# Replacements in a nanobody designed against CesT

The target, the Tir chaperone protein CesT from Variovorax (possibly a single domain of it): MNQLQFNDICETTARALHVEPLQQDRRYSLSIDEVEVLMDFEDAEDSNALFFYIDLGDTDSHERAEVCEQLLQLNLRTHGTLRGAYAFDGGSSRAIFCGELRDGEALDGDFVAEMLRYHIDETKTAREVIGLRSSEGPGVLLASVLA

The starting binder, a nanobody: EVQLLESGGGLVQAGDSLRLSCAASGRTSSISIMGWFRQAPGKEREFVAAIYRRIGITYYADSVKGRFTISRDNAKNTVYLQMNSLKPEDTAIYYCAAMRAGYSLEEFLGGEYLYWGQGTQVTVSS

Folding the sequences together gives this model.
């Protein structure tokens, strides 16, 4: 997938979800029902991988070991039903769902929009358990905190 | 504008099967979730089953899990509800429903932003 193909997918995905995307360099940020999503891709001609990252929240208010154990338990329970895994980013102290789509030329904006909606819905419990810093303040742009 | 047309309802005996169809027409390209609700006389409308059109993921009410199967044929803009092992409690008007992309499953289950069909009667005698 090249940058032009990725841009088109992200723009059409954003339109299908009725959100305004924010592009920073090669990546796209979406805010869907106040859930922050970062989109990226594997820039290689023989690859069709699209990556998405769903912010699950700040873990500073929780014991880190307990949070990581819960994320691992969630990975076991959702194995085979989700297109990715729960993770912890030590640099930002945020829990994140790391997703991947490899459907190639079958990927279009409507397909990706449904995949994002599905994963946002299915990760709702994780966001509630990890602690809701879903205050009405500005959202966290994953592009600004993830390397 | 989206129009939904249900078919396949009828009168059957307990233990029988029925297959409902819902054909969507009009501006269907924006439709993401389709599904079925039912309403028995004197009761509130309740969720039965839903499917994401593109990714094919399905959801069922607990009362129908294992007996009912929702499926789709995107070439025909049609969803189906295969109802097996029917019980008198399944007697209701069955409504097809559809929702545009950009809304959550929770909003679909809430029923307020949906396109609706006219309904098809299913009657299960004991």
């Amino acid at each position: 997938m090249n940058q032009l193909q990725f841009n088109d997918i992200c723009e059409t995905t954003a339109r299908a979800l009725h959100v305004e995307p924010l592009q920073q360099d090669r990546r796209y940020s979406l805010s869907i029902d106040e859930v922050e999503v970062l989109m990226d891709f594997e820039d290689a001609e023989d690859s069709n991988a699209l990556f998405f990252y769903i912010d699950l929240g700040d873990t500073d208010s929780h014991e880190r070991a307990e949070v990581c154990e819960q994320l691992l338990q969630l990975n076991l329970r959702t194995h085979g039903t989700l297109r990715g895994a729960y993770a912890f980013d030590g640099g930002s102290s945020r829990a994140i769902f790391c997703g991947e789509l490899r459907d190639g030329e079958a990927l279009d904006g409507d397909f990706v929009a449904e995949m994002l909606r599905y994963h946002i819905d299915e990760t709702k419990t994780a966001r509630e358990v990890i602690g809701l810093r879903s205050s009405e303040g500005p959202g966290v742009l994953l592009a600004s905190v993830l390397a | 504008e989206v129009q939904l047309l249900e078919s396949g309802g009828g009168l059957v005996q307990a233990g029988d099967s029925l297959r409902l169809s819902c054909a969507a027409s009009g501006r269907t390209s924006s439709i993401s979730i389709m599904g079925w609700f039912r309403q028995a006389p004197g009761k509130e409308r309740e969720f039965v089953a839903a499917i994401y059109r593109r990714i094919g993921i399905t959801y069922y009410a607990d009362s129908v899990k294992g007996r009912f199967t929702i499926s789709r044929d995107n070439a025909k803009n049609t969803v189906y509800l295969q109802m097996n092992s029917l019980k008198p409690e399944d007697t209701a008007i069955y409504y097809c429903a559809a929702m545009r992309a950009g809304y959550s499953l929770e909003e679909f289950l809430g029923g307020e932003y949906l396109y609706w069909g006219q309904g098809t009667q299913v009657t299960v005698s004991s």

The site is mostly helical, spanning target residues D110 to K124 together with A16, L17 and the loop residue H18. It mixes charged side chains with the hydrophobic F111, M115 and Y118.

All structures and binding outcomes here are computed, not measured. Numbering is sequential along each chain, not by an antibody scheme. Each mutant is built on and compared with the parent, the best design so far.

1. The mutant combines I55M in CDR2 with S104W in CDR3. I55 lies against target F111, E114, M115 and Y118, and S104 against R117. The predicted binding outcome, compared with the parent, is a large loss. No reliable complex emerges, and this pair alone cannot show which replacement is responsible.

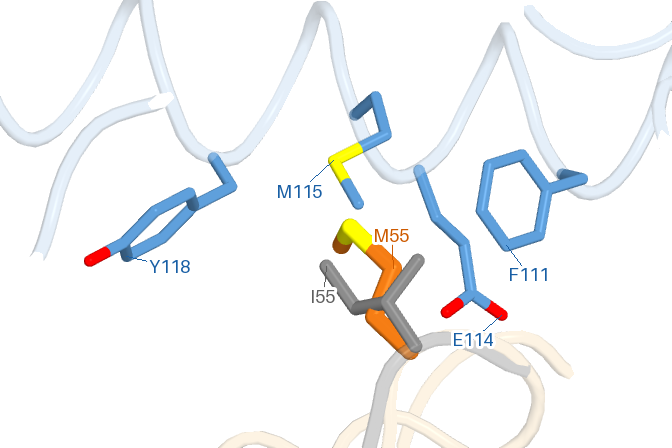
I55M laid onto the parent's pose beside target F111, E114, M115 and Y118, with the old side chain gray, the new one orange and the target blue. The close-ups each come from a single predicted structure, whose polar contacts are dashed; some don't hold up in repeat predictions, and the text doesn't count them.

2. R53W replaces a CDR2 arginine that only grazes target E114. Relative to the parent, it makes a poorer predicted binder. W53 gains a backbone hydrogen bond to E114, but binder S32 loses its own bond to that residue, and binder Y52 leaves target R117. The bulky ring may unsettle its neighbours.

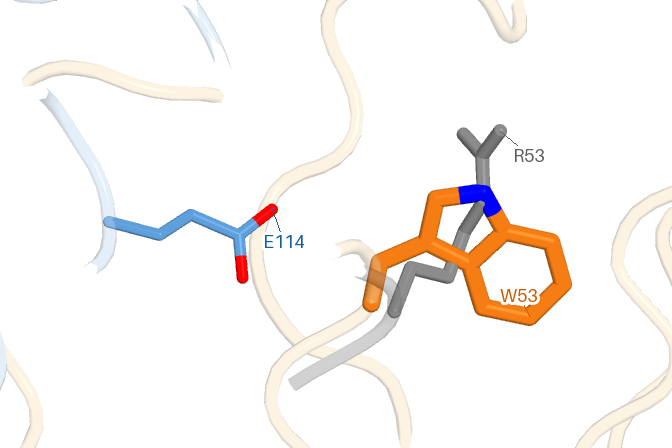
R53W beside target E114.

3. G102A adds a methyl group in CDR3, where the glycine backbone hydrogen-bonds to target R117. The binder is now expected to bind much less readily, and its placement becomes uncertain. Glycine fits tight spaces and adopts backbone angles that other residues resist, and either property could matter here.

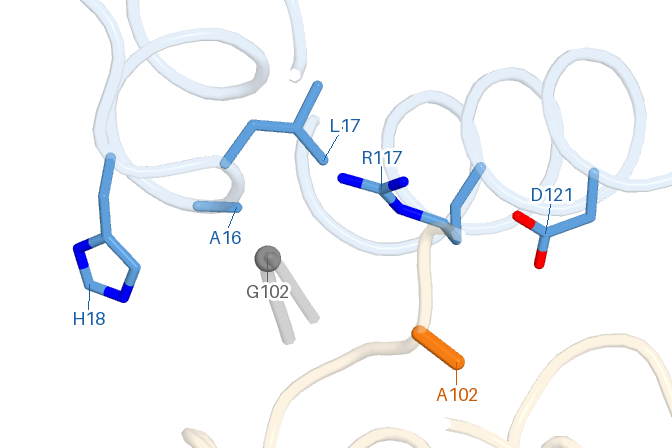
G102A laid onto the parent's pose near target A16, L17, H18, R117 and D121.

4. S104W comes alone, replacing the serine that rests against target R117. Its predicted consequence for complex formation is a large loss. No dependable pose is found, perhaps because the ring has no room. This replacement suffices to explain the first mutant, leaving the effect of I55M unknown.

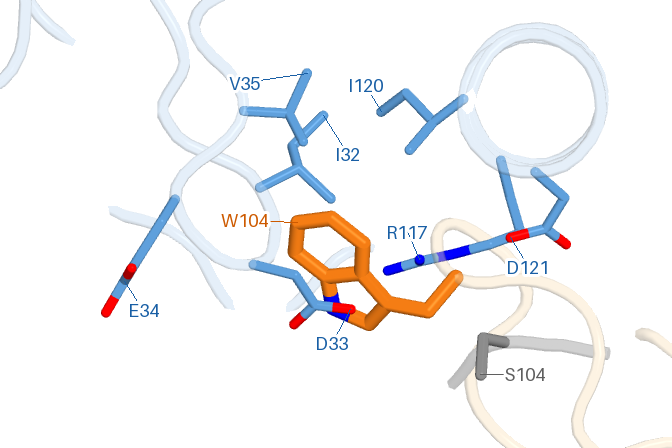
S104W laid onto the parent's pose near target I32 to V35, R117, I120 and D121.

5. Y59F and Y103G alter two tyrosines. Y59, in CDR2, contacts target Y118 and hydrogen-bonds to E122, while Y103, in CDR3, brushes R117. The pair is expected to improve binding, and this mutant becomes the parent. F59 stays against Y118 without the bond to E122, G103 still brushes R117, and binder Y52 loses its hydrogen bond to target D121. These contacts do not explain the gain, and neither replacement can be credited alone.

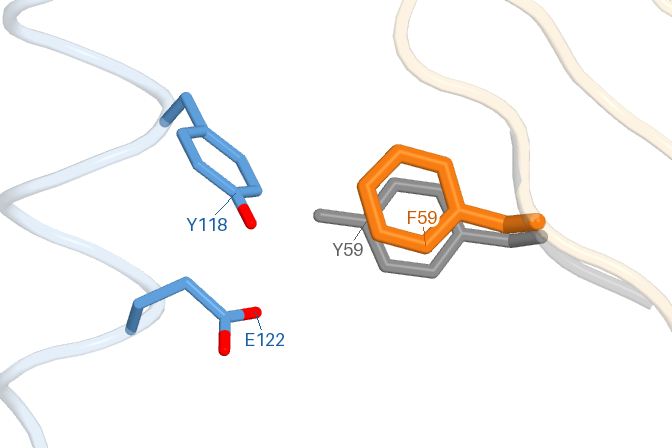
Y59F beside target Y118 and E122.

6. I55S comes with G103K. I55 covers target F111, E114, M115 and Y118, whereas G103 scarcely meets R117. Against the parent, the computed outcome is a loss. S55 keeps F111 and adds a hydrogen bond to E114 but gives up M115 and Y118, and K103 makes little contact. Binder S32 also loses target E114, and binder A101 its backbone bond to target H18. Reduced hydrophobic cover is a plausible cause, though the lysine may contribute.

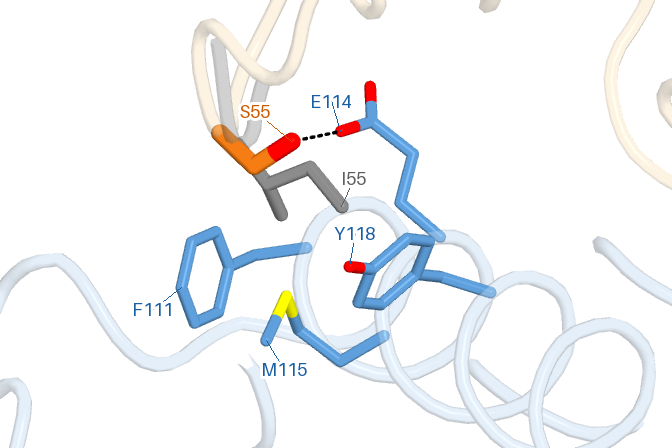
I55S beside target F111, E114, M115 and Y118.

7. S29D in CDR1 accompanies G102A. S29 skims target D110, and in this parent G102 shares a backbone-to-backbone hydrogen bond with target A16. The pair makes a far poorer predicted binder than the parent. No trustworthy complex results. G102A was damaging alone, so little can be inferred about the aspartate.

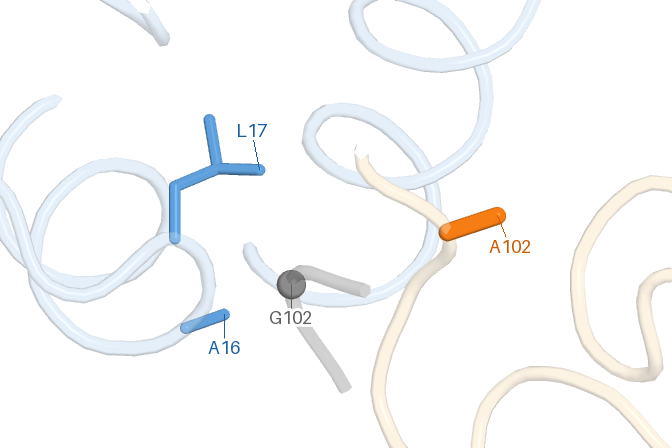
G102A laid onto the parent's pose beside target A16 and L17.

8. L105I swaps isomers in CDR3, where the L105 backbone hydrogen-bonds to target D121. The binder is now predicted to bind more readily, and the replacement is carried forward. I105 touches D121 only lightly, so the contacts offer no explanation. Isoleucine branches closer to the backbone and might steady the loop.

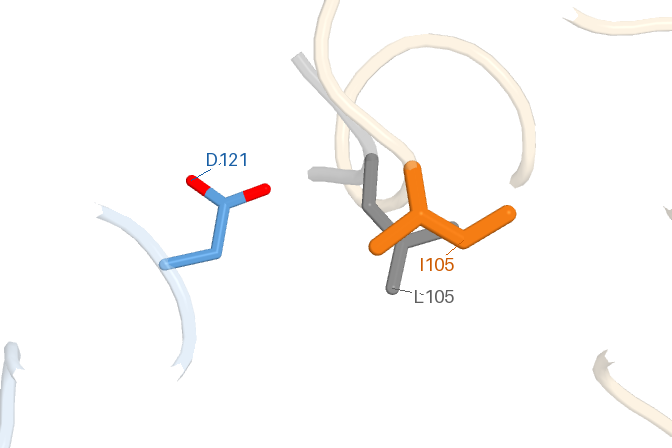
L105I beside target D121.

9. S32R and Y52E introduce two charges. S32, in CDR1, touches and hydrogen-bonds to target E114, and Y52, in CDR2, leans on E114 and Y118. For complex formation, the modelled consequence is a large loss. The binder finds no convincing position. Arginine may crowd the interface, or glutamate may be repelled by E114, but the two are not separated.

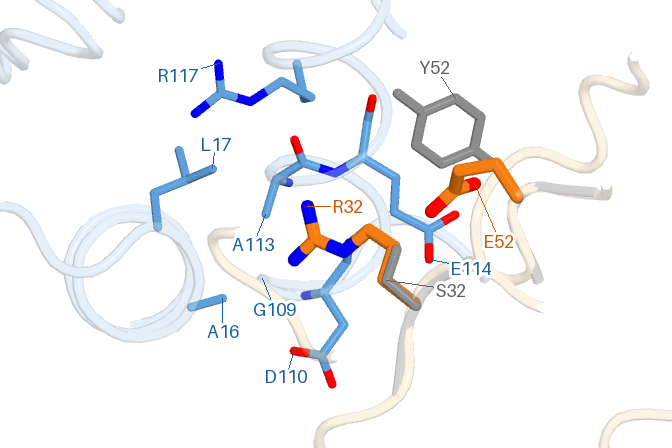
Y52E and S32R laid onto the parent's pose near target A16, L17, D110, E114 and R117.

10. R54G comes with A101L. R54, in CDR2, lies along target D110, F111 and E114 and forms a salt bridge with D110. A101, in CDR3, bonds through its backbone to target H18. The pair is expected to weaken binding greatly, and no credible pose remains. Glycine can supply neither the arginine's charge nor its packing, although this mutant alone cannot assign the blame.

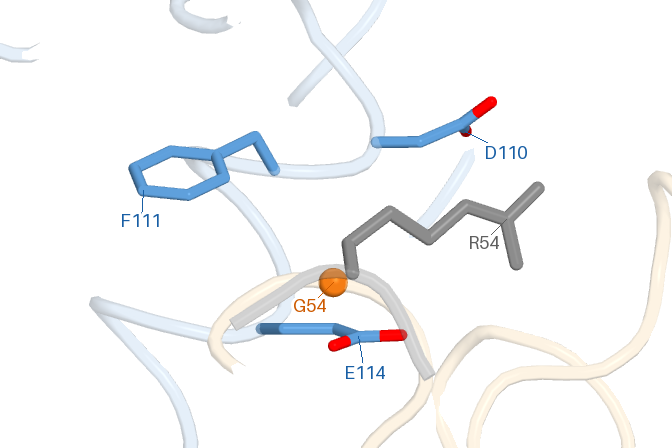
R54G laid onto the parent's pose beside target D110, F111 and E114.

11. I57T joins G102N. I57, in CDR2, sits against target Y118, and the G102 backbone bonds to target A16 and R117. The predicted outcome relative to the parent is a large loss. The complex cannot be modelled with confidence. This fits a need for glycine at 102, though the more polar threonine may also suit Y118 less well.

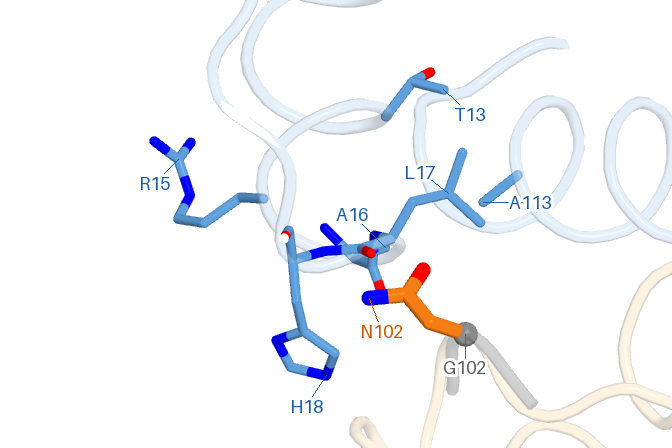
G102N laid onto the parent's pose near target T13, R15 to H18 and A113.

12. Y52S and I55P both fall in CDR2. Y52 contacts target E114 and Y118, while I55 contacts F111, E114 and M115 and bonds to E114 through its backbone. Together they make a much poorer predicted binder than the parent. The binding geometry is left in doubt. Serine removes an aromatic surface and proline lacks a backbone NH to donate, so either could be costly.

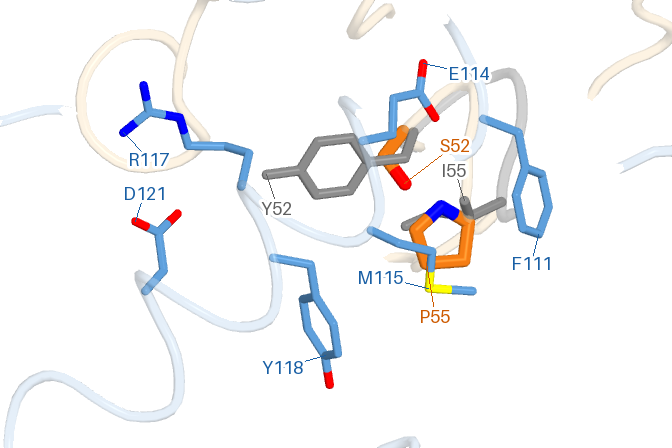
I55P and Y52S laid onto the parent's pose near target F111, E114, M115, R117, Y118 and D121.

13. R54K is paired with G103L. R54 bridges to target D110 and lines F111 and E114, while G103 hardly reaches R117. The binder is now computed to bind far less readily, with no well-supported pose. Lysine keeps the charge but lacks arginine's flat, multiply bonding tip. That may matter, or leucine may disturb CDR3.

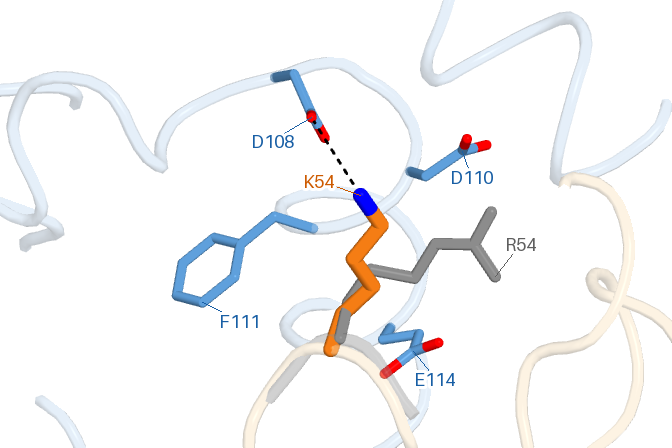
R54K beside target D108, D110, F111 and E114.

14. A101L comes alone, at the alanine whose backbone bonds to target H18. The predicted consequence for complex formation is a gain, and this mutant becomes the parent. L101 gives up that bond but nestles against target A16, D110 and E114, and binder I55 regains target Y118. Leucine probably fills space that alanine left open. The result also points to R54G as the harmful change in mutant 10.

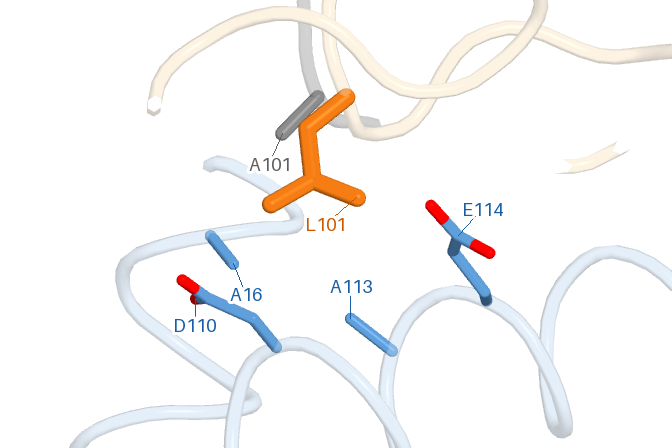
A101L beside target A16, D110, A113 and E114.

15. G102L replaces the glycine, which now lightly touches target A16, L17 and R117. It is expected to weaken binding greatly, so the parent stands. L102 presses against L17, but binder L101 loses target D110. As with alanine and asparagine, a side chain here seems to disturb the loop's fit.

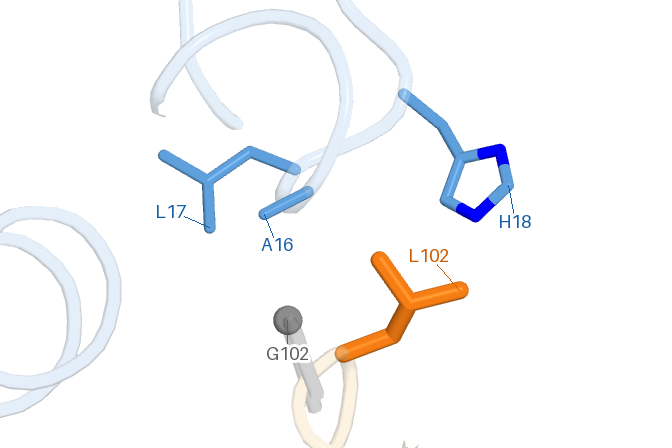
G102L beside target A16, L17 and H18.

The best design is mutant 14, which carries Y59F, A101L, Y103G and L105I. Its interface is confidently modelled, and it is predicted to bind far better than the starting binder.

Its sequence: EVQLLESGGGLVQAGDSLRLSCAASGRTSSISIMGWFRQAPGKEREFVAAIYRRIGITFYADSVKGRFTISRDNAKNTVYLQMNSLKPEDTAIYYCAAMRLGGSIEEFLGGEYLYWGQGTQVTVSS

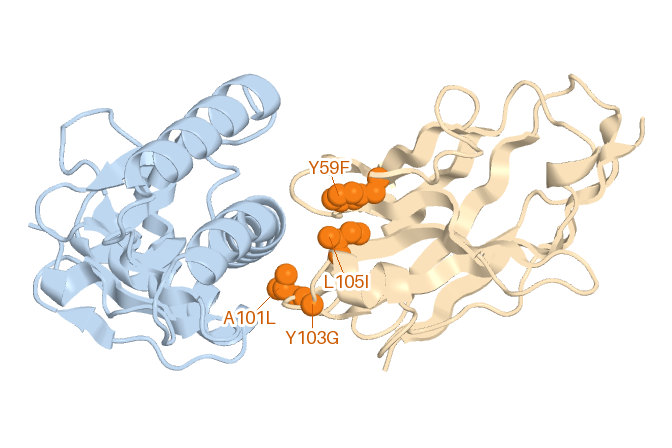
The final complex, with the target pale blue, the binder pale orange and side chains that differ from the start as orange spheres.

The predictions favor a binder that surrounds target E114 and covers the hydrophobic surface beside it. Binder S32 hydrogen-bonds to E114, R54 forms salt bridges with D110 and E114, and I55 spans F111, M115 and Y118. Aromatic or aliphatic side chains at binder positions 52, 57 and 59 also cover target Y118. Most of these preferences rest on contacts and paired replacements, so they remain tentative.

In CDR3, the predictions favor leucine at 101, glycine at 102, a small serine at 104 against target R117, and isoleucine at 105 against target D121. Binder E106, never varied, pairs with target K124. They argue against any tested side chain at 102, tryptophan at 53 or 104, and stripping away the arginine at 54.